# A nanobody against a bdelloid glutathione transferase

## The starting interface

The starting design was a 113-residue nanobody that rested all three CDR loops, and part of its framework, on a glutathione transferase from Bdelloidea. All structures and binding effects described here were computed, not measured.

Target: MSTYKLYYFNGRGRAEISRLIFAAAGQKFHDIRYEESEWPTHKTEMPLGQIPVLEINGFKLPQSISIARYLAKEFHLAGKNNLEQAKVDAVADTLTDLINKFAPILWEEEDENKKKEGINKFMTEELPKHLKNLETLGHSYSDGGHFFVGNNLTWVDLYVYDMAQNLLEIDGNLFNQYPWLKANRKEVEKQPRIAAYLKSRPITPY

Starting nanobody: QVQLQESGGGLVQPGGSLRLSCAASGTISLIIRMGWYRQAPGKERELVASIANNLPPQYAESVEGRFTISRDNVKNTLYLQMNSLKPEDTAMYYCRDNYGKSWGQGTQVTVSS

Predicted starting complex, target first:
């Protein structure tokens, strides 16, 4: 029986995809959440001086997406065969392209005027092509339902679900123009273990 | 830079009510998420209520049903209505832009019998 410890801050951020994968699998783990003030004393304990880190029976695995893929394979949430896994990775990489565009604006920009202008420009000029690309993959890779790949939940459904929360906080009606993504979000929320986790998880600033 | 100033704290008996205010120097509607935090003596700050522009408010379990967070974009103010106050609600209360980095001086709430 493996012992899992997930190290992160007290927030969703880059760790929540792993928490959602644990929840979907019904797998218990140690959810370790540092306050920012205590993080400097723990930084040298981590392989790359960064979190999230997953500790598996004492081995520390860094990098949020590597952690997510490891857990997804362990819990059969990564696709049934090589082609399905490639489709799952294509969705993940498409979402990562989107995240790389919004993170500097939403998470890193400190100047209020630049942040406001950047958010507006991102929402109107950049975001639509990424959401259209995700819908294209959903329509192409799904077997007629509303999971991204085949007819089963995979970790990319959880990844898209979690990252979309950040966009929906900006515009709660965003997915009215993206009906497949809206249906995908509802399908994730229907998963009993996910629904239970979403109800019980702590409120956090991010 | 938005500056936030907390007010409305005070001494109140158990079961009483207080309304905290957080006045902003900038446009509050441009702040995607705001929250009320509290820090009791010897404890870490905890988020007790959070509000985002287009989503329902969220609350810590310890205050659910007793506290209500709201924002008034006309008055440029964030509020925390605190009802059915308990001694364990005694703390310094702070408002904050959840993406910001700075804290104000806070407002003291003391609930004593």
């Amino acid at each position: 029986m493996s012992t899992y410890k997930l190290y992160y801050f007290n927030g969703r951020g880059r760790a929540e995809i792993s928490r959602l994968i644990f929840a979907a699998a019904g797998q218990k783990f140690h959810d370790i959440r540092y306050e920012e003030s205590e993080w400097p004393t723990h930084k040298t304990e981590m392989p790359l001086g960064q979190i999230p880190v997953l500790e598996i029976n004492g081995f520390k695995l860094p990098q949020s997406i590597s952690i997510a893929r490891y857990l997804a394979k362990e819990f059969h949430l990564a696709g049934k065969n090589n082609l399905e896994q490639a489709k799952v990775d294509a969705v993940a990489d498409t979402l990562t392209d989107l995240i790389n565009k919004f993170a500097p604006i939403l998470w890193e920009e400190e100047d209020e005027n630049k942040k406001k202008e950047g958010i507006n420009k991102f929402m109107t000029e950049e975001l639509p092509k990424h959401l259209k690309n995700l819908e294209t993959l959903g329509h192409s890779y799904s077997d007629g339902g509303h999971f991204f790949v085949g007819n089963n939940l995979t970790w990319v459904d959880l990844y898209v679900y979690d990252m979309a929360q950040n966009l929906l906080e900006i515009d709660g009606n965003l997915f009215n123009q993206y009906p497949w993504l809206k249906a995908n979000r509802k399908e994730v929320e229907k998963q009993p273990r996910i629904a239970a986790y979403l109800k019980s998880r702590p409120i956090t600033p991010y | 830079q938005v500056q936030l100033q907390e007010s409305g704290g005070g001494l109140v008996q158990p079961g009483g009510s207080l309304r905290l205010s957080c006045a902003a120097s900038g446009t509050i509607s441009l702040i995607i998420r705001m929250g009320w935090y509290r820090q009791a003596p010897g404890k870490e700050r905890e988020l007790v209520a959070s509000i985002a522009n287009n989503l329902p408010p969220q609350y810590a379990e310890s205050v659910e049903g007793r506290f209500t967070i709201s924002r008034d974009n006309v008055k440029n103010t964030l509020y925390l209505q605190m009802n059915s106050l308990k001694p364990e609600d005694t703390a310094m209360y702070y408002c904050r832009d959840n993406y910001g980095k700075s804290w104000g001086q806070g407002t003291q709430v003391t609930v004593s019998s």

Residues are numbered sequentially along each chain, not by an antibody scheme.

In CDR1, R33 formed a salt bridge with target E169 and hydrogen-bonded to the backbone of target P205, despite the nearby positive charge of target R12. Binder I32, A52 and L55 also gathered around E169, while framework L47 covered target I203, T204 and P205. In CDR3, Y99 lay against target L106 and W107.

Each mutant was built from the best design so far, the incumbent, and compared with it. Swaps always refer to the nanobody.

## The loops around target E169

The first mutant combined N54K and L55N in CDR2 and was expected to be a weaker binder. N54 had hydrogen-bonded to the backbone of target I170, and L55 had leaned on E169. The mutant could not be placed reliably, so neither swap could be singled out.

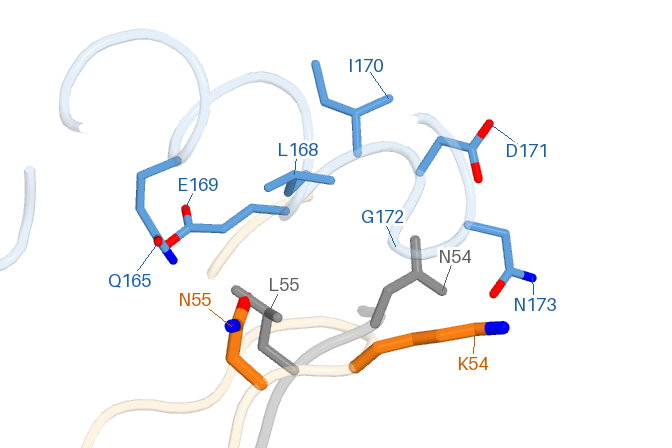
L55N and N54K near target L168, E169 and I170, with old side chains gray, new ones orange and target residues blue. These views use one predicted model apiece and draw its polar contacts as dashes; the text goes by what most predictions agree on, which may be fewer bonds.

N53D with Y59D, also in CDR2, likewise gave an expected weaker binder. The original residues had only grazed target E169 and I203, respectively. No dependable pose emerged, though added negative charge near E169 was a plausible liability.

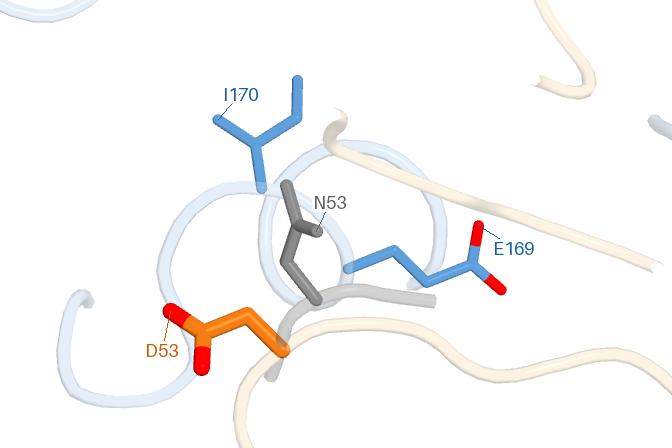
N53D beside target E169 and I170.

Pairing L30A in CDR1 with N98L in CDR3 produced an expected stronger binder and a new incumbent. L30 had touched target K116 and N98 had touched P205, yet neither replacement held a steady contact. Elsewhere, binder L55 gained target G172, framework E44 met target E35, and the K101 backbone bonded to target E112, while I32 left E169. The benefit may have come from a resettling of the whole nanobody.

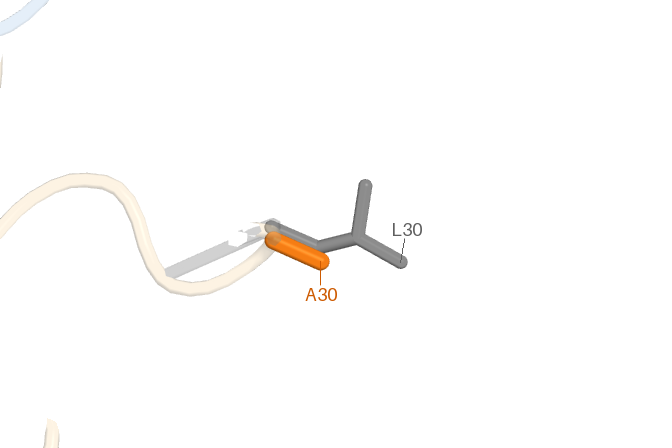
L30A, with the old binder overlaid on the new pose and no target residue near enough to draw.

With I32L in CDR1 and Y99F in CDR3, expected binding was about unchanged, and the incumbent stayed. I32 had rested on target I170, whereas leucine only brushed I119, E169 and I170. The ring at 99 moved from target L106 to K115, I119 and I170, perhaps offsetting that looser fit.

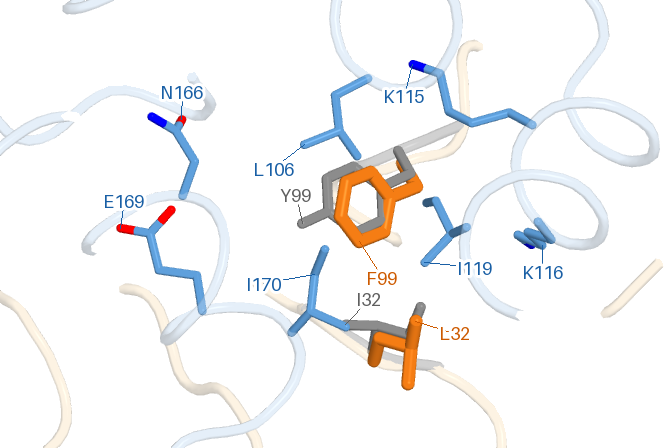
Y99F and I32L among target L106, K115, I119 and I170.

The mutant carrying R33P and A52L was expected to be a much weaker binder. R33 had supplied the E169 salt bridge and hydrogen bonds to the target backbone at T204 and P205, none of which proline can offer. Leucine also added bulk where A52 met E169. Either swap could explain the lack of a credible pose.

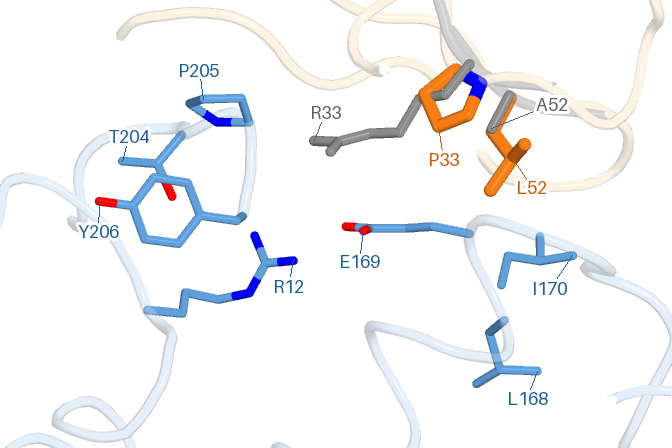
R33P and A52L, overlaid on the earlier pose, near target R12, E169, T204 and P205.

## CDR2 and the target surface from L168 to N173

N54S left predicted binding essentially level and was not kept. Asparagine had lain against target G172 and N173, which the shorter serine hardly reached. That contact apparently contributed little.

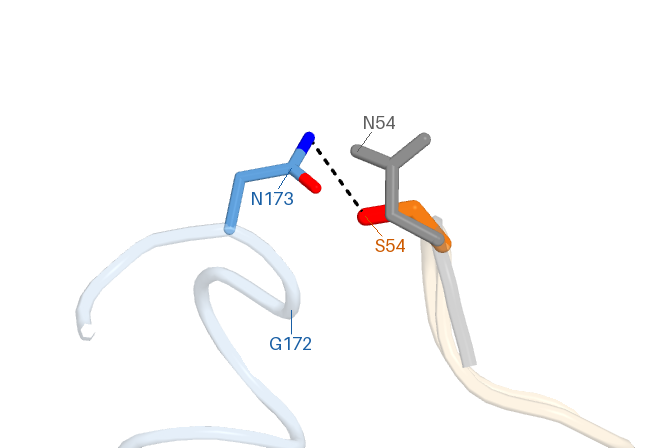
N54S beside target G172 and N173.

I32L together with L55M was expected to make a stronger binder, and this mutant became the incumbent. Leucine at 32 again traded firm contact with target I170 for light touches. Methionine kept target L168 and E169 but gave up G172. Meanwhile, binder D97 gained a salt bridge with target K116, and Y99 settled on I170. These indirect gains may have mattered, but neither swap was tested alone.

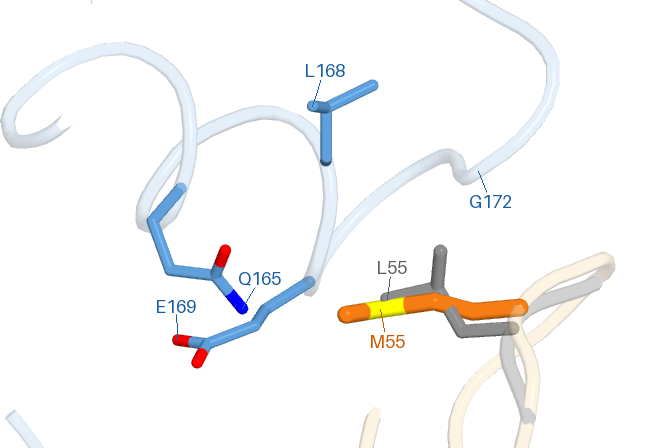
L55M near target Q165, L168, E169 and G172.

A much weaker binder was expected from M55Q alone. Glutamine touched target L168 and G172 in place of L168 and E169, and a backbone hydrogen bond between binder N53 and target G172 disappeared. Glutamine is close to methionine in size, so the likely problem was a polar amide against the hydrophobic L168.

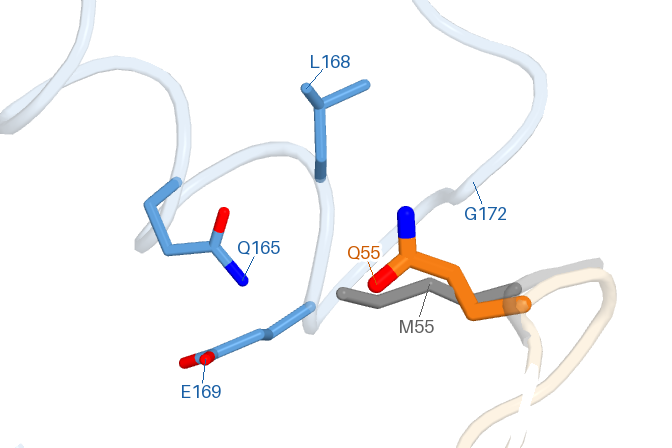
M55Q near target L168, E169 and G172.

Combining N53A with G100R in CDR3 also gave an expected much weaker binder. N53 had bonded to target G172 through its backbone, which alanine retains, and G100 had skimmed target E112. Arginine might have crowded the site or restricted the loop, but without a trustworthy pose the cause stayed open.

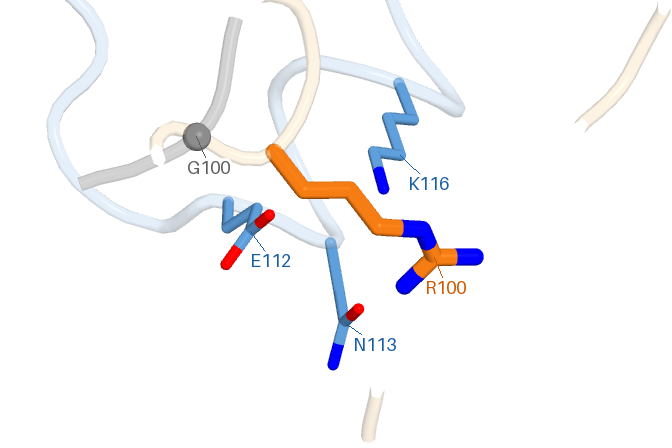
G100R, overlaid on the earlier pose, near target E112, N113 and K116.

The N54F and Y99S mutant was expected to bind far more weakly. It put a large ring where N54 had met target G172 and N173, and removed the ring that had covered target K115 and I170. Crowding and lost hydrophobic contact were both possible, as no convincing pose was found.

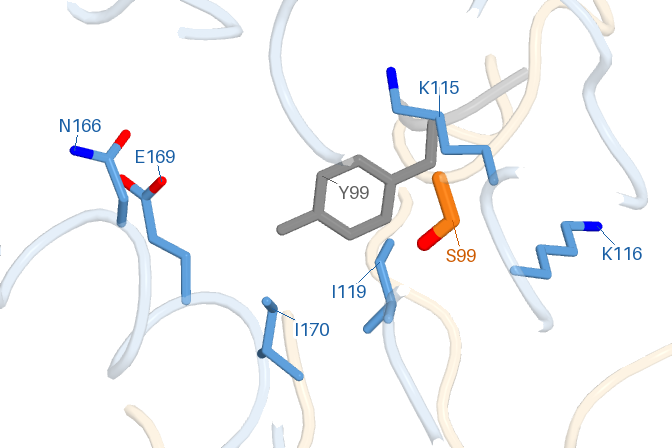
Y99S, overlaid on the earlier pose, near target K115, I119 and I170.

## The charged contacts and their neighbors

R33K with M55L was expected to bind about as well as the incumbent, which remained. Lysine preserved the salt bridge to target E169 and the backbone bonds to T204 and P205, though it no longer pressed against P205. Leucine covered target L168, E169 and G172. Binder L32 and L98 gained contacts while N53 and N54 lost theirs, suggesting an even exchange.

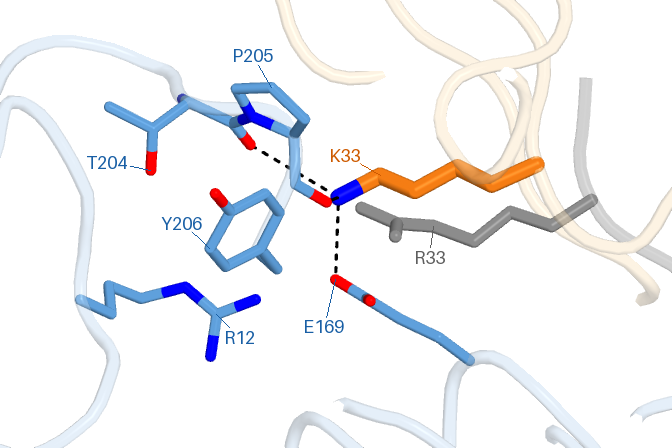
R33K among target R12, E169, T204 and P205.

R33K with K101V in CDR3 was expected to be a weaker binder. Lysine at 33 behaved as before. Valine bonded through its backbone to target E112 but could not replace the salt bridge from K101 to target E110. That was a likely cost, although binder N53 also lost its bond to G172.

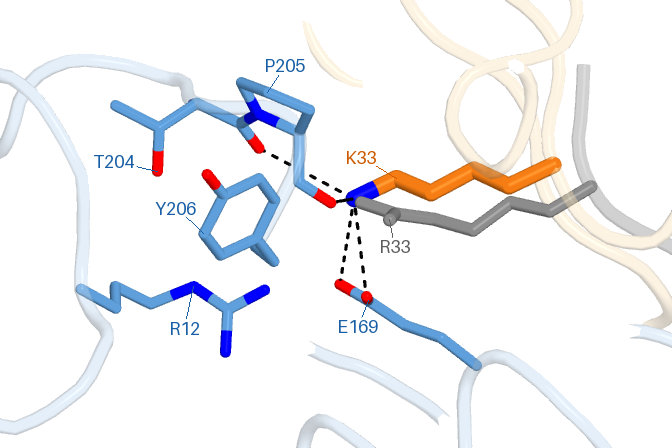
R33K near target E169 and the T204 to Y206 segment.

The single swap A52I made for an expected much weaker binder. Alanine had sat directly against target E169, and the mutant had no reliable pose. The branched isoleucine was probably too large for the space.

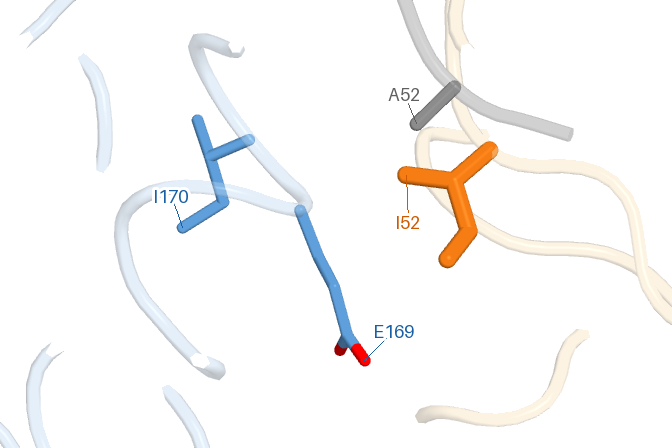
A52I beside target E169 and I170.

A weaker binder was also expected when R33K was joined by Q58L in CDR2. Lysine kept the salt bridge, and leucine turned a glancing touch on target I203 into closer packing. However, binder N53, N54 and M55 lost contacts with target G172, N173 and E169, respectively, which may have outweighed the gain.

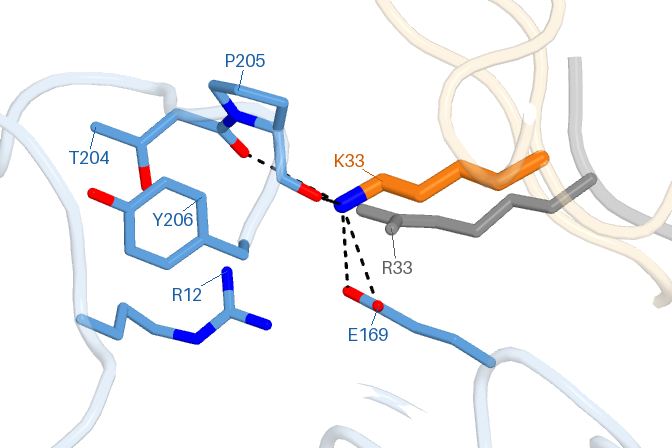
R33K with target R12, E169 and P205 nearby.

## The target helices bearing I119 and I170

L32A with K101R yielded an expected weaker binder. Leucine had brushed target I119, E169 and I170, but alanine reached only E169. Arginine still touched target E110 and made a backbone bond to E112, yet the salt bridge was gone despite the conserved charge. Either loss, or that of the binder N53 bond to G172, could have contributed.

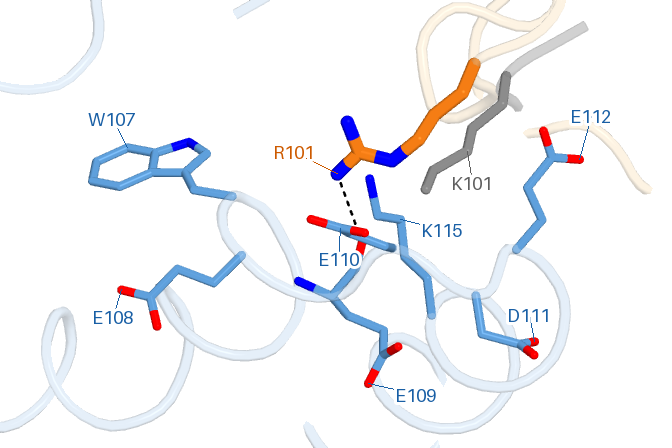
K101R near target E110, E112 and K115.

L32Y was expected to be a stronger binder and took over as the incumbent. Tyrosine lay firmly on target I119 and I170, which leucine had only grazed. Its broad ring probably filled this hydrophobic patch better, even though binder M55 lost contact with E169.

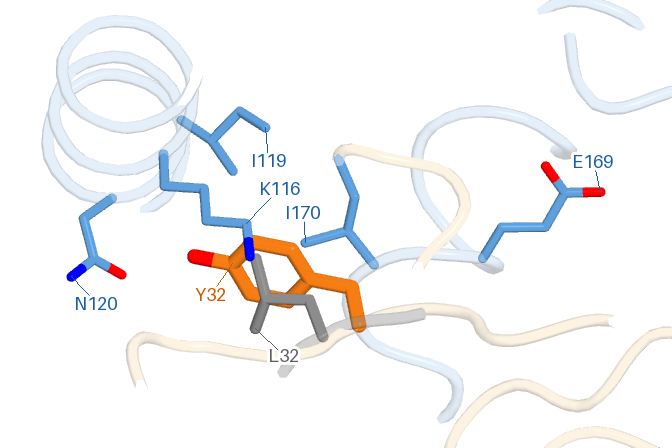
L32Y near target K116, I119 and I170.

N53K made no appreciable difference to expected binding and was not adopted. Asparagine was by then only just touching target G172, and lysine restored the backbone hydrogen bond. Binder M55 also regained E169. The lack of improvement suggested that neither contact was decisive.

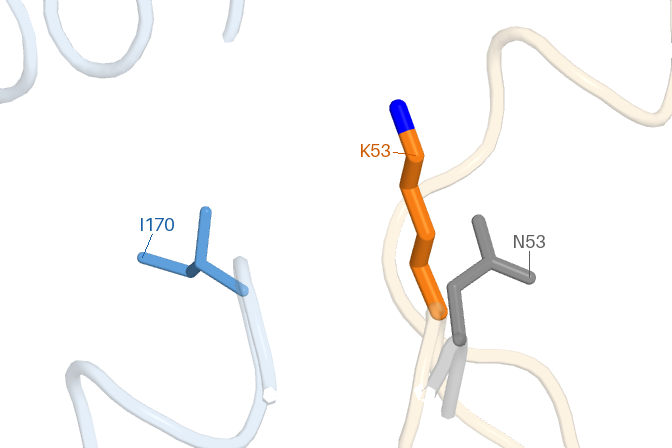
N53K near target I170.

## The whole interface

The best design was the L32Y mutant, which differed from the start by L30A, I32Y, L55M and N98L. It was expected to be a much stronger binder than the starting nanobody, and its interface was predicted with confidence.

Final nanobody: QVQLQESGGGLVQPGGSLRLSCAASGTISAIYRMGWYRQAPGKERELVASIANNMPPQYAESVEGRFTISRDNVKNTLYLQMNSLKPEDTAMYYCRDLYGKSWGQGTQVTVSS

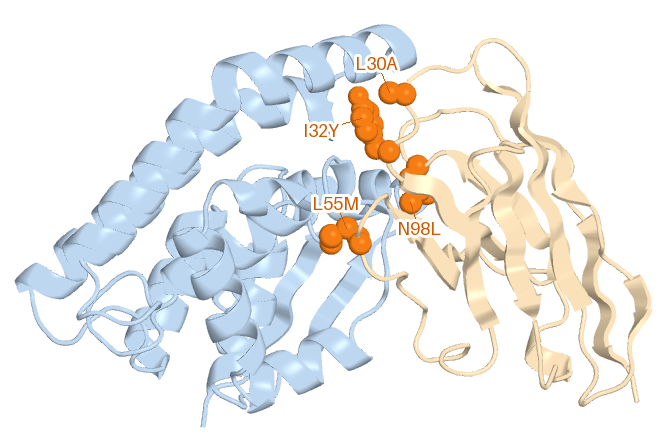
The final complex, with the target pale blue, the binder pale orange and side chains that differ from the start as orange spheres.

The predictions favored aromatic cover for target I119 and I170, supplied by binder Y32 and Y99. Phenylalanine appeared acceptable at 99, though only in a paired swap. Target L168 favored a hydrophobic partner at binder position 55, methionine or possibly leucine, and framework L47 covered the target from I203 to P205.

Around these patches, the favored design matched charges: binder R33 with target E169, D97 with K116, and K101 with E110. Lysine at 33 kept the main polar contacts, but no mutant carrying it improved on the incumbent. Binder S29 and the A30 backbone added hydrogen bonds to K116. There was some latitude in CDR2, where position 53 accepted lysine and position 54 accepted serine.

The clearest things to avoid, according to the predictions, were bulk in place of A52 and a polar side chain at 55. Paired swaps also argued, less directly, against proline at 33, removing the ring at 99, enlarging G100 and giving up the K101 salt bridge.